# A nanobody against the ubiquinol-cytochrome c reductase iron-sulfur subunit

The target was the iron-sulfur subunit of a bacterial ubiquinol-cytochrome c reductase.

Target sequence: MHSVTFLQDQQVYIVRLPEGFYAVSAVCTHLGCITQWKPDADMIACPCHGSKFHPDGTKIEGPAPRPLPHFAISLTADGELLVDKLQIIKASQVLKA

Starting nanobody, numbered sequentially: QVQLQESGGGLVQAGGSLRLSCATSTHSSNIIEMAWFRQAPGKEREFVAVLYLQDGRTDYANSVKNRFTISRDNAKNTVYLQMNSLKPEDTAVYYCAALTYRTRGDIIILKFNWGQGTQVTVSS

Backbone model:
Amino acid sequence: MHSVTFLQDQQVYIVRLPEGFYAVSAVCTHLGCITQWKPDADMIACPCHGSKFHPDGTKIEGPAPRPLPHFAISLTADGELLVDKLQIIKASQVLKA
Amino acid sequence: QVQLQESGGGLVQAGGSLRLSCATSTHSSNIIEMAWFRQAPGKEREFVAVLYLQDGRTDYANSVKNRFTISRDNAKNTVYLQMNSLKPEDTAVYYCAALTYRTRGDIIILKFNWGQGTQVTVSS
């Protein structure tokens, strides 16, 4: 089971898994529209041209040419999680926390 | 900084019910999730329940499923834990926790915040 939190002011989804976290860009890869989390459908939806994505950013359907990118996430010695929006990482990496 | 204050603990007979409350000191725009944990003497702190604030989803530890319910009152920034069919094994200090975020430039910082705890004692 995963939980998705949309940080609208940061245009980032924080996705929580039993095994940890990852951070996904909310900016659609088609034309840069800001996507929306649709919890009843368990999907991220772009309102502009109908692209749809899984919570991990992989595409379900629509004109977007690429998955939503992931941002780097790390754990500090003080137990805080840092998401760096300037650093794109591979979607298969999950911060275990 | 968010401050968390638990209340509603006490002594209750097995089979009884209690409702715990967790009040926040700030409006909750930067709170991502609220959770309850518990710790019995000599044991590790264990997860009890979580409420994901944006989508309203909940999850529970197996030992409390169908007996405990986490909920919230948005008007008062308060999260509750309704505990029914209590067992002596539920005896513990119950802690409220909140996951919050703040920003510094292009860095998002997520922090887990803890209350001071409230004692629940279930007698047989």
């Amino acid at each position: 089971m995963h939980s998705v939190t949309f940080l609208q002011d940061q245009q980032v989804y924080i996705v929580r898994l039993p095994e940890g976290f990852y951070a996904v860009s909310a900016v659609c890869t088609h034309l840069g529209c800001i996507t929306q989390w649709k919890p009843d459908a368990d999907m991220i939806a772009c309102p502009c041209h109908g692209s749809k994505f899984h919570p991990d950013g992989t595409k379900i359907e629509g004109p977007a040419p690429r998955p939503l990118p992931h941002f780097a996430i790390s754990l500090t010695a003080d137990g805080e999680l840092l998401v760096d929006k300037l650093q794109i990482i591979k979607a298969s990496q999950v911060l275990k926390a | 900084q968010v401050q968390l204050q638990e209340s509603g603990g006490g002594l209750v007979q097995a089979g009884g019910s209690l409702r715990l409350s967790c009040a926040t000191s700030t409006h909750s725009s930067n709170i991502i999730e609220m959770a309850w944990f518990r710790q019995a003497p000599g044991k590790e702190r264990e997860f009890v329940a979580v409420l994901y604030l944006q989508d309203g989803r909940t999850d529970y530890a197996n030992s409390v499923k169908n007996r405990f319910t986490i909920s919230r009152d948005n008007a008062k920034n308060t999260v509750y834990l309704q505990m029914n069919s209590l067992k002596p094994e539920d005896t513990a200090v119950y802690y409220c926790a909140a996951l919050t975020y703040r920003t510094r430039g292009d860095i998002i910082i997520l922090k887990f915040n803890w209350g001071q705890g409230t004692q629940v004692t279930v007698s047989s």

All structures and binding effects described here came from computation, not from measurement.

## CDR3 and its surroundings

Relative to the starting design, T103V with I107V made a better predicted binder. Val103 lay against the target's Gln10, as the threonine had, while Val107 kept the target's Leu82 but no longer reached Asp84. Trading a hydroxyl for a methyl at 103 may have suited a contact that relied on packing, though neither substitution was tested alone. This mutant became the parent.

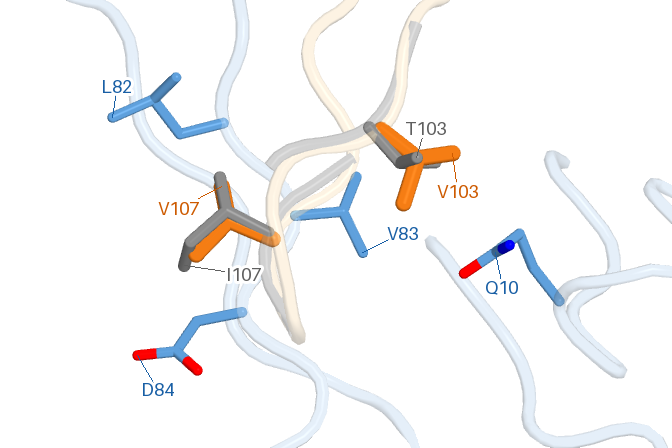
I107V and T103V near the target's Gln10, Leu82, Val83 and Asp84, with old side chains gray, new ones orange and target residues blue. Only one of the repeated predictions is pictured each time, with dashes for its possible hydrogen bonds; the text counts only contacts that most of the models share.

Judged against that parent, D55E, G105P, L110I and F112H conferred no appreciable change in predicted binding. Asp55 had hydrogen-bonded to the target's Ser3 and Val4 backbone; the longer glutamate bonded to Ser3 and Trp37. Pro105 made no lasting contact. The binder's Leu99 and residue 112 both left the target's Phe21, but Ile110 picked it up, perhaps compensating. The parent was kept.

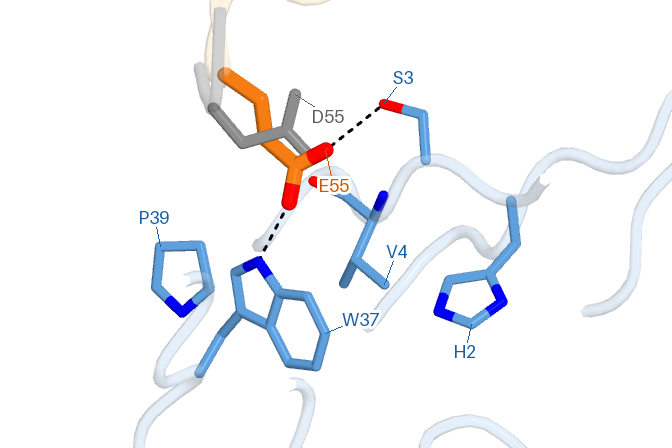
D55E with the target's His2, Ser3, Val4, Trp37 and Pro39.

Against the parent, I109N with F112L likely lost on binding. Ile109 had rested on the target's Glu80 and Leu82, and asparagine stayed against Leu82 while hydrogen-bonding to Glu80. Leu112 gave up the phenylalanine's contact with the target's Phe21, and the binder's Gln54 and Asp59 lost their packing against Phe6 and Met1. The new bond apparently did not make up for the lost packing.

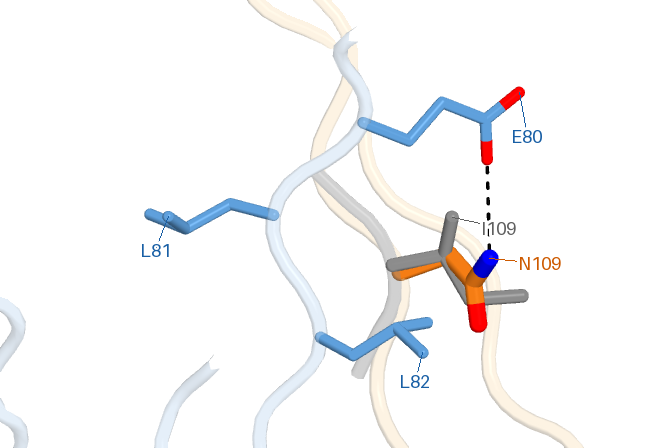
I109N beside the target's Glu80, Leu81 and Leu82.

Put simply, Y52V, Y101L, D106Q and K111I were predicted to make the binder stick less tightly. Leu101, Gln106 and Ile111 kept their predecessors' partners on the target: Leu7, Lys85 and Leu86, and Glu80, respectively. Val52, however, only grazed the target's N-terminal strand, where tyrosine had leaned on Ser3 and Arg16. The binder's Arg102 also lost its salt bridge to Glu80, so with Lys111 gone, less positive charge met that carboxylate, one possible cause.

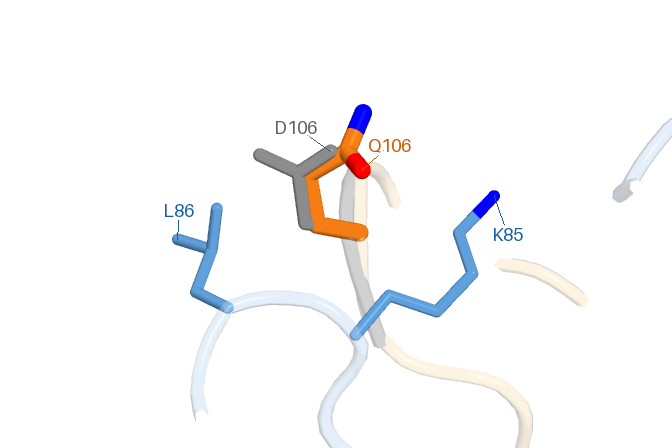
D106Q next to the target's Lys85 and Leu86.

Here Y101L, I109V, L110D and F112Y lowered predicted binding sharply. The model could not place this mutant reliably, so there were no new contacts to read. In the parent, these positions had covered the target's Leu7, Glu80, Leu82, Leu81 and Phe21. I would suspect L110D, which put a carboxylate where leucine had met the hydrophobic Leu81, close to the acidic Glu80, but it was not isolated.

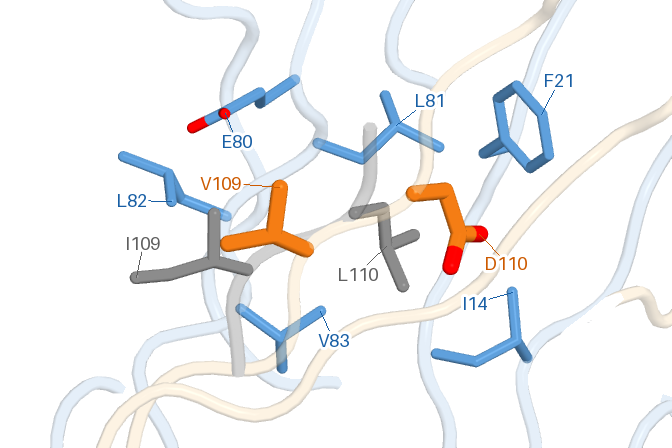
L110D and I109V with the target's Ile14, Phe21, Glu80, Leu81, Leu82 and Val83.

## The CDR1 and CDR2 side

Relative to the parent, E33I with D55N made a poorer predicted binder. Isoleucine could not keep Glu33's salt bridge to the target's Arg16 and only brushed Thr5. Asn55 lost the hydrogen bonds to the target's Ser3 and Val4, ending up loosely near Pro39. The binder's Leu99 and Phe112 also came away from Phe21, and new contacts with Ser3, Leu7 and Asp9 seemingly fell short of compensating.

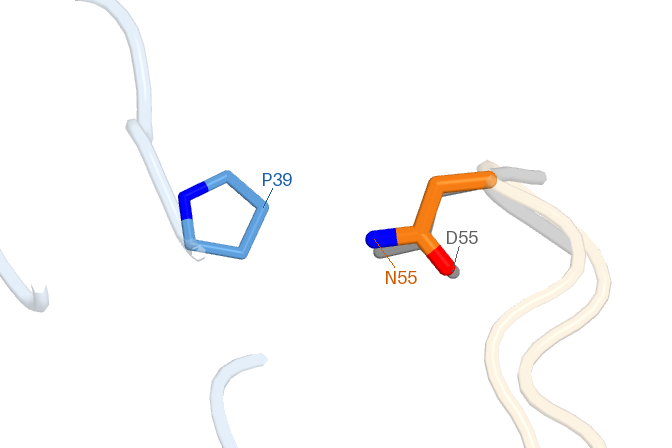
D55N near the target's Pro39, with the old binder superimposed on the new pose.

Judged against the parent, D55F with I109H left predicted binding about the same, and neither was kept. Phe55 exchanged the aspartate's hydrogen bonds for nonpolar contact with the target's Trp37 and Pro39. His109 bonded to the target's Glu80 and stayed against Leu82, much as asparagine had. Unless the two effects cancelled, this suggested that Asp55's bonds were replaceable and that a polar residue at 109 was tolerable.

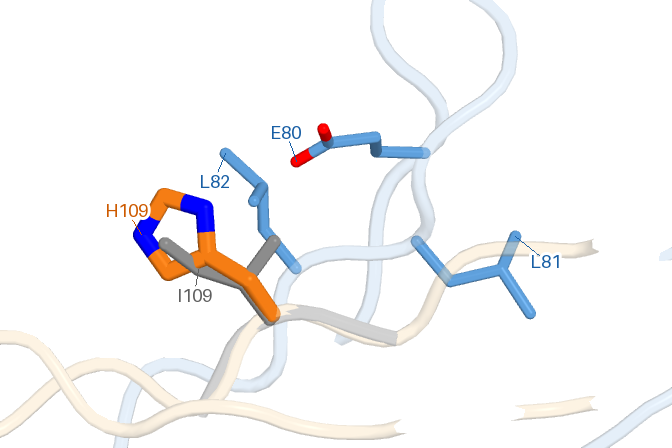
I109H alongside the target's Glu80, Leu81 and Leu82.

## Around the target's Glu80 to Leu86

Against the parent, L99F with R102N likely tied on binding and was not carried forward. Phe99 left the target's Phe21 and only skimmed Leu81, while Asn102 gave up the arginine's salt bridge to Glu80. The binder's Phe112 lost Phe21 too, although Ile32 and Tyr101 gained contact with the target's Leu7 and Asp9. Neither the Phe21 packing nor this salt bridge therefore looked indispensable.

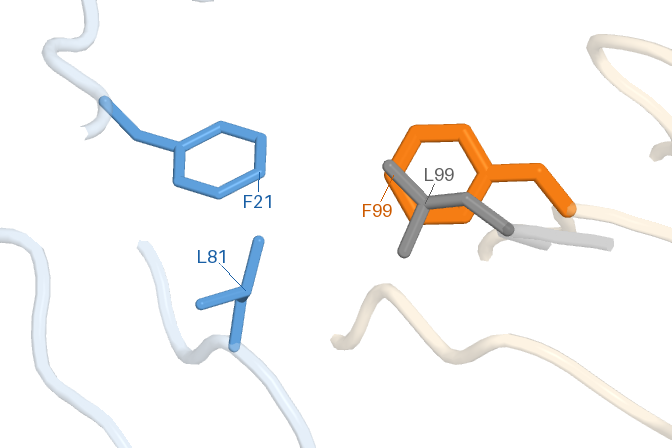
L99F with the target's Phe21 and Leu81.

Put simply, Y52H, D106N, V107I and K111R were predicted to make the binder stick more tightly. His52 kept the tyrosine's contact with the target's Ser3 and added hydrogen bonds to Thr5 and the Val4 backbone. The binder's Glu33 now bonded to Ser3 and nestled against Arg16, and Arg57 met Pro39.

In CDR3, Asn106 preserved the backbone bond to the target's Lys85 while removing a negative charge, the restored Ile107 regained Asp84, and Arg111 formed a salt bridge with Glu80, which lysine had merely lain against. Better polar pairing in both loops plausibly explained the gain, though the credit could not be divided. This mutant became the new parent.

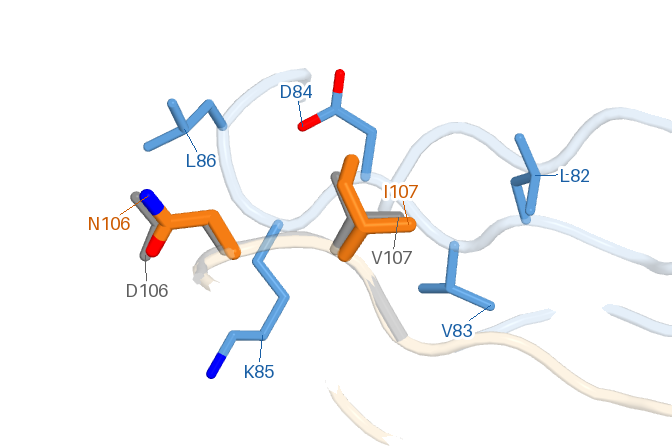
D106N and V107I along the target's Leu82, Val83, Asp84, Lys85 and Leu86.

Here N30S, M34I, D55S and N106G lowered predicted binding. Positions 30 and 34 had no stable target contact before or after, and Ser55 lost only a faint touch on the target's Trp37 and Pro39. Gly106 kept the backbone bond to Lys85 but had no side chain to offer Leu86, and it may have loosened the loop. The binder's Glu33 and Arg57 also lost their packing against Arg16 and Pro39.

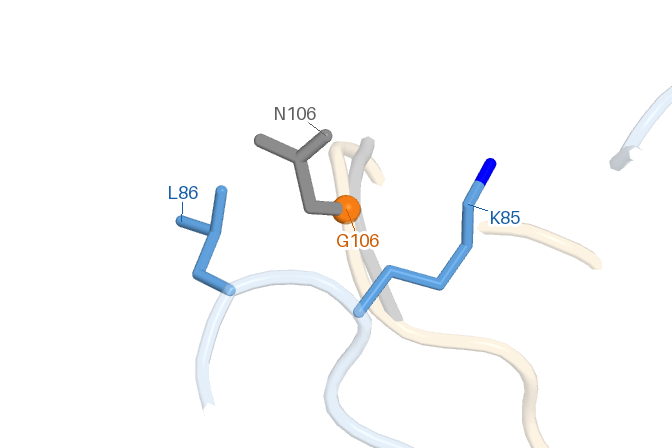
N106G beside the target's Lys85 and Leu86.

## The target's Leu7 and neighbouring strands

Relative to the parent, D55M with Y101Q made a weaker predicted binder. Met55 reached the target's Phe6, while Gln101 swapped the tyrosine's contact with Leu7 for a hydrogen bond to Asp9. The binder's Glu33 shifted toward the target's Thr5, losing its bond to Ser3 and its packing against Arg16. Although Leu110 picked up Leu7, removing the aromatic ring may have unsettled this region.

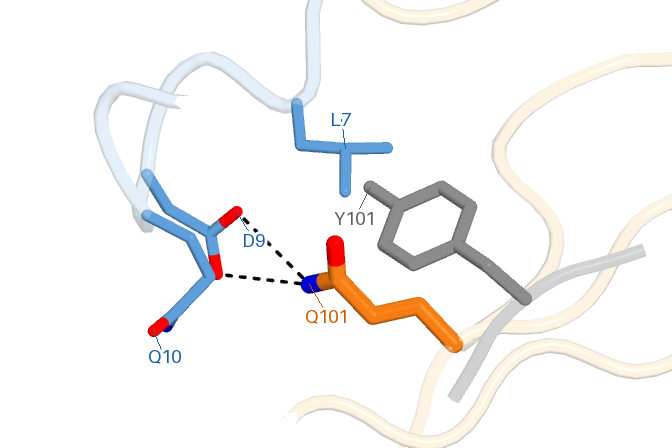
Y101Q with the target's Leu7, Asp9 and Gln10.

Judged against the parent, D55Y, D59Y, I107W and I108Y conferred greatly diminished predicted binding. Tyr55 settled against the target's Trp37 and Pro39, and Tyr59 lost a marginal contact with Met1. Trp107 and Tyr108 kept all the isoleucines' partners, and Tyr108 even added a bond to the target's Gln10 backbone. Elsewhere, the binder's Glu33 and Gln54 lost packing against Arg16 and Thr5.

The contacts did not explain so large a drop. Crowding is one guess, since Ile108 had already fitted among the target's Leu7, Gln10, Val12, Val83 and Lys85.

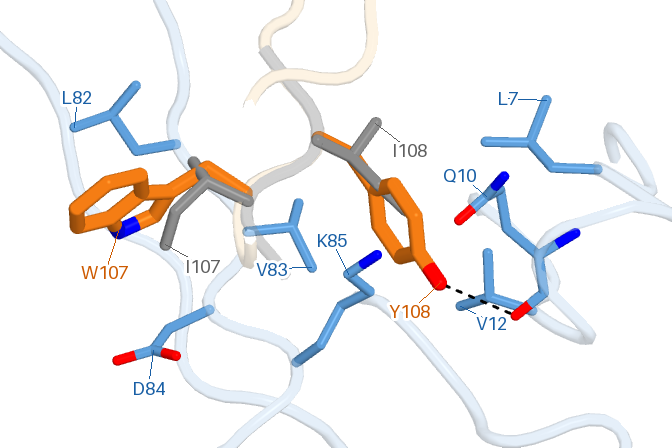
I108Y and I107W among the target's Leu7, Gln10, Val12, Leu82, Val83, Asp84 and Lys85.

Against the parent, H52S, N106A, I107K and I109V likely tied on binding, and the parent stood. Ser52 lost the histidine's hydrogen bonds, but the binder's Asp55 and Arg57 made new ones to the target's Val4 and His2, perhaps in compensation. Ala106 retained Lys85 and Leu86, Lys107 lay along Leu82 and Asp84 as isoleucine had, and Val109 kept Glu80 but lost Leu82. These CDR3 positions appeared fairly permissive.

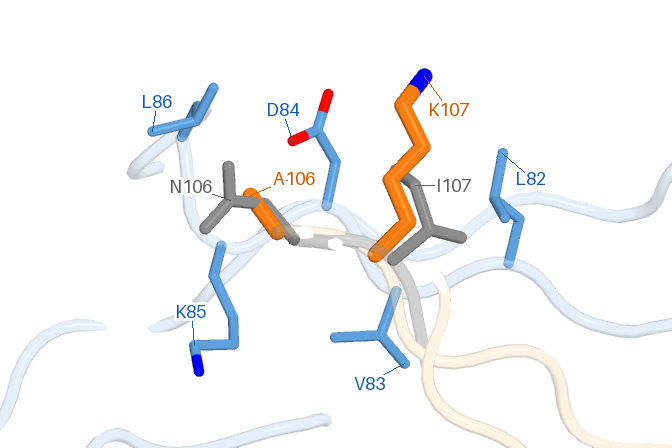
N106A and I107K against the target's Leu82, Val83, Asp84, Lys85 and Leu86.

## Polar contacts and the interface rim

Put simply, H52Y, R102Y, V103T and R111K were predicted to make the binder stick far less tightly. Tyr52 bonded to the target's Ser3 in place of Val4 and Thr5, Thr103 still met Gln10, and the binder's Glu33 lost its Ser3 bond and Arg16 packing. Neither Tyr102 nor Lys111 formed a salt bridge with the target's Glu80. Losing Arg102 had been tolerated earlier, so the cost probably lay in combining it with three reversions, or in the tyrosine at 102 itself.

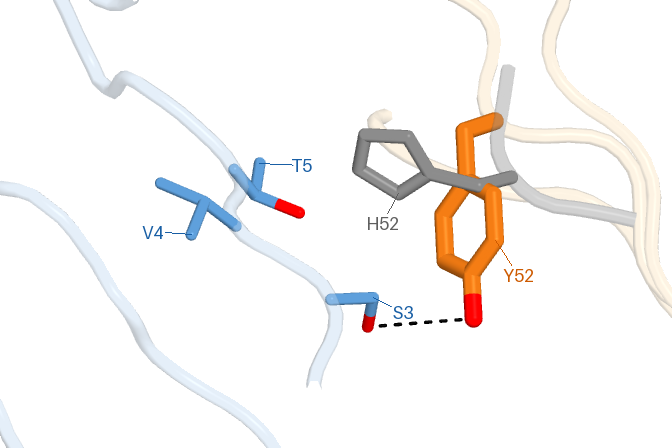
H52Y beside the target's Ser3, Val4 and Thr5.

Here S29D with N30S kept predicted binding steady, and neither was adopted. These CDR1 positions had no lasting contact with the target before or after. That made N30S an unlikely cause of the earlier loss in the mutant carrying N106G.

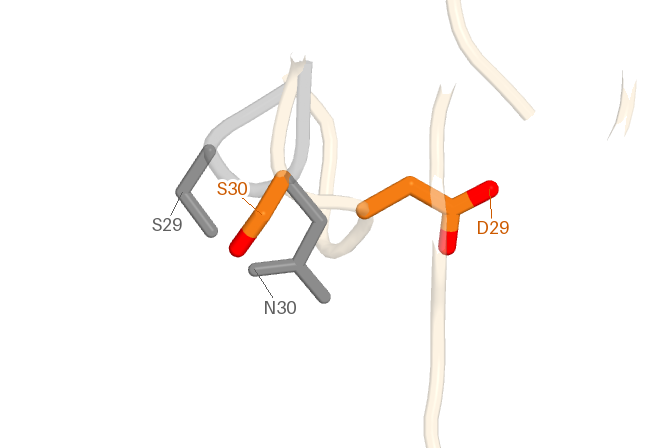
S29D and N30S, with the old binder superimposed on the new pose and no target residue near enough to draw.

Relative to the parent, Y101R with R111K made a poorer predicted binder. Arg101 left the target's Leu7 for a salt bridge with Asp9, while Lys111 stayed against Glu80 without bridging to it. The binder's Glu33 again shifted toward Thr5, losing its Ser3 bond and Arg16 packing. As with glutamine at 101, engaging Asp9 seemed not to repay what was lost, although R111K may have shared the blame.

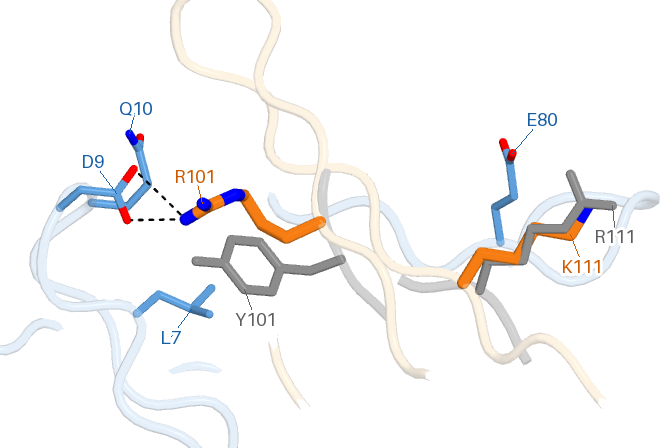
Y101R and R111K with the target's Leu7, Asp9, Gln10 and Glu80.

## The whole interface

The best design was the last parent, carrying Y52H, T103V, D106N and K111R, with position 107 back to isoleucine. Its predicted binding was far better than that of the starting nanobody, and its interface was modelled with confidence.

Final sequence: QVQLQESGGGLVQAGGSLRLSCATSTHSSNIIEMAWFRQAPGKEREFVAVLHLQDGRTDYANSVKNRFTISRDNAKNTVYLQMNSLKPEDTAVYYCAALTYRVRGNIIILRFNWGQGTQVTVSS

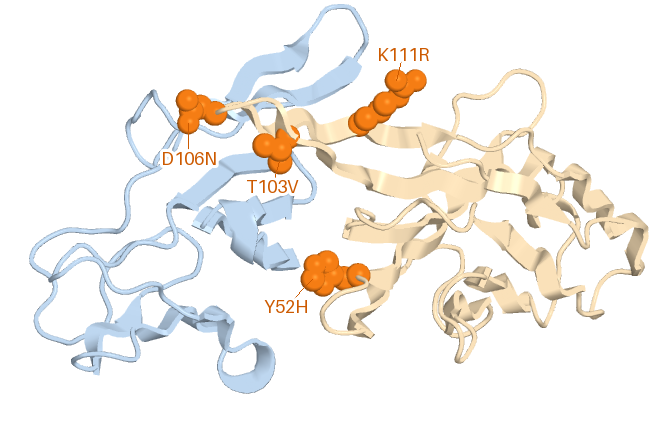
The final complex, with the target pale blue, the binder pale orange and side chains differing from the start as orange spheres.

The predictions favored a CDR3 that ran along the target as a strand, with binder residues 106, 108 and 110 making backbone hydrogen bonds to the target's Lys85, Val83 and Leu81. Aliphatic side chains suited 108, among the target's Leu7, Val12 and Val83, and 110, against Ile14 and Leu81. Tyrosine was preferred at 101 over the target's Leu7, valine at 103 beside Gln10, and arginine at 111, joining Arg102 opposite Glu80.

On the other side, the predictions favored Glu33 paired with the target's Arg16 and a hydrogen-bonding residue such as His52 facing Ser3 to Thr5, with Gln54 holding Phe6. Binder positions 29 and 30 seemed free to vary, and 55, 106, 107 and 109 accepted some alternatives.

The changes to avoid were a carboxylate at 110, bulky aromatics at 107 and 108, glycine at 106, replacing Glu33 or Tyr101, and removing both salt bridges to the target's Glu80. Each appeared only alongside other substitutions, so these cautions remain inferences from the predicted losses.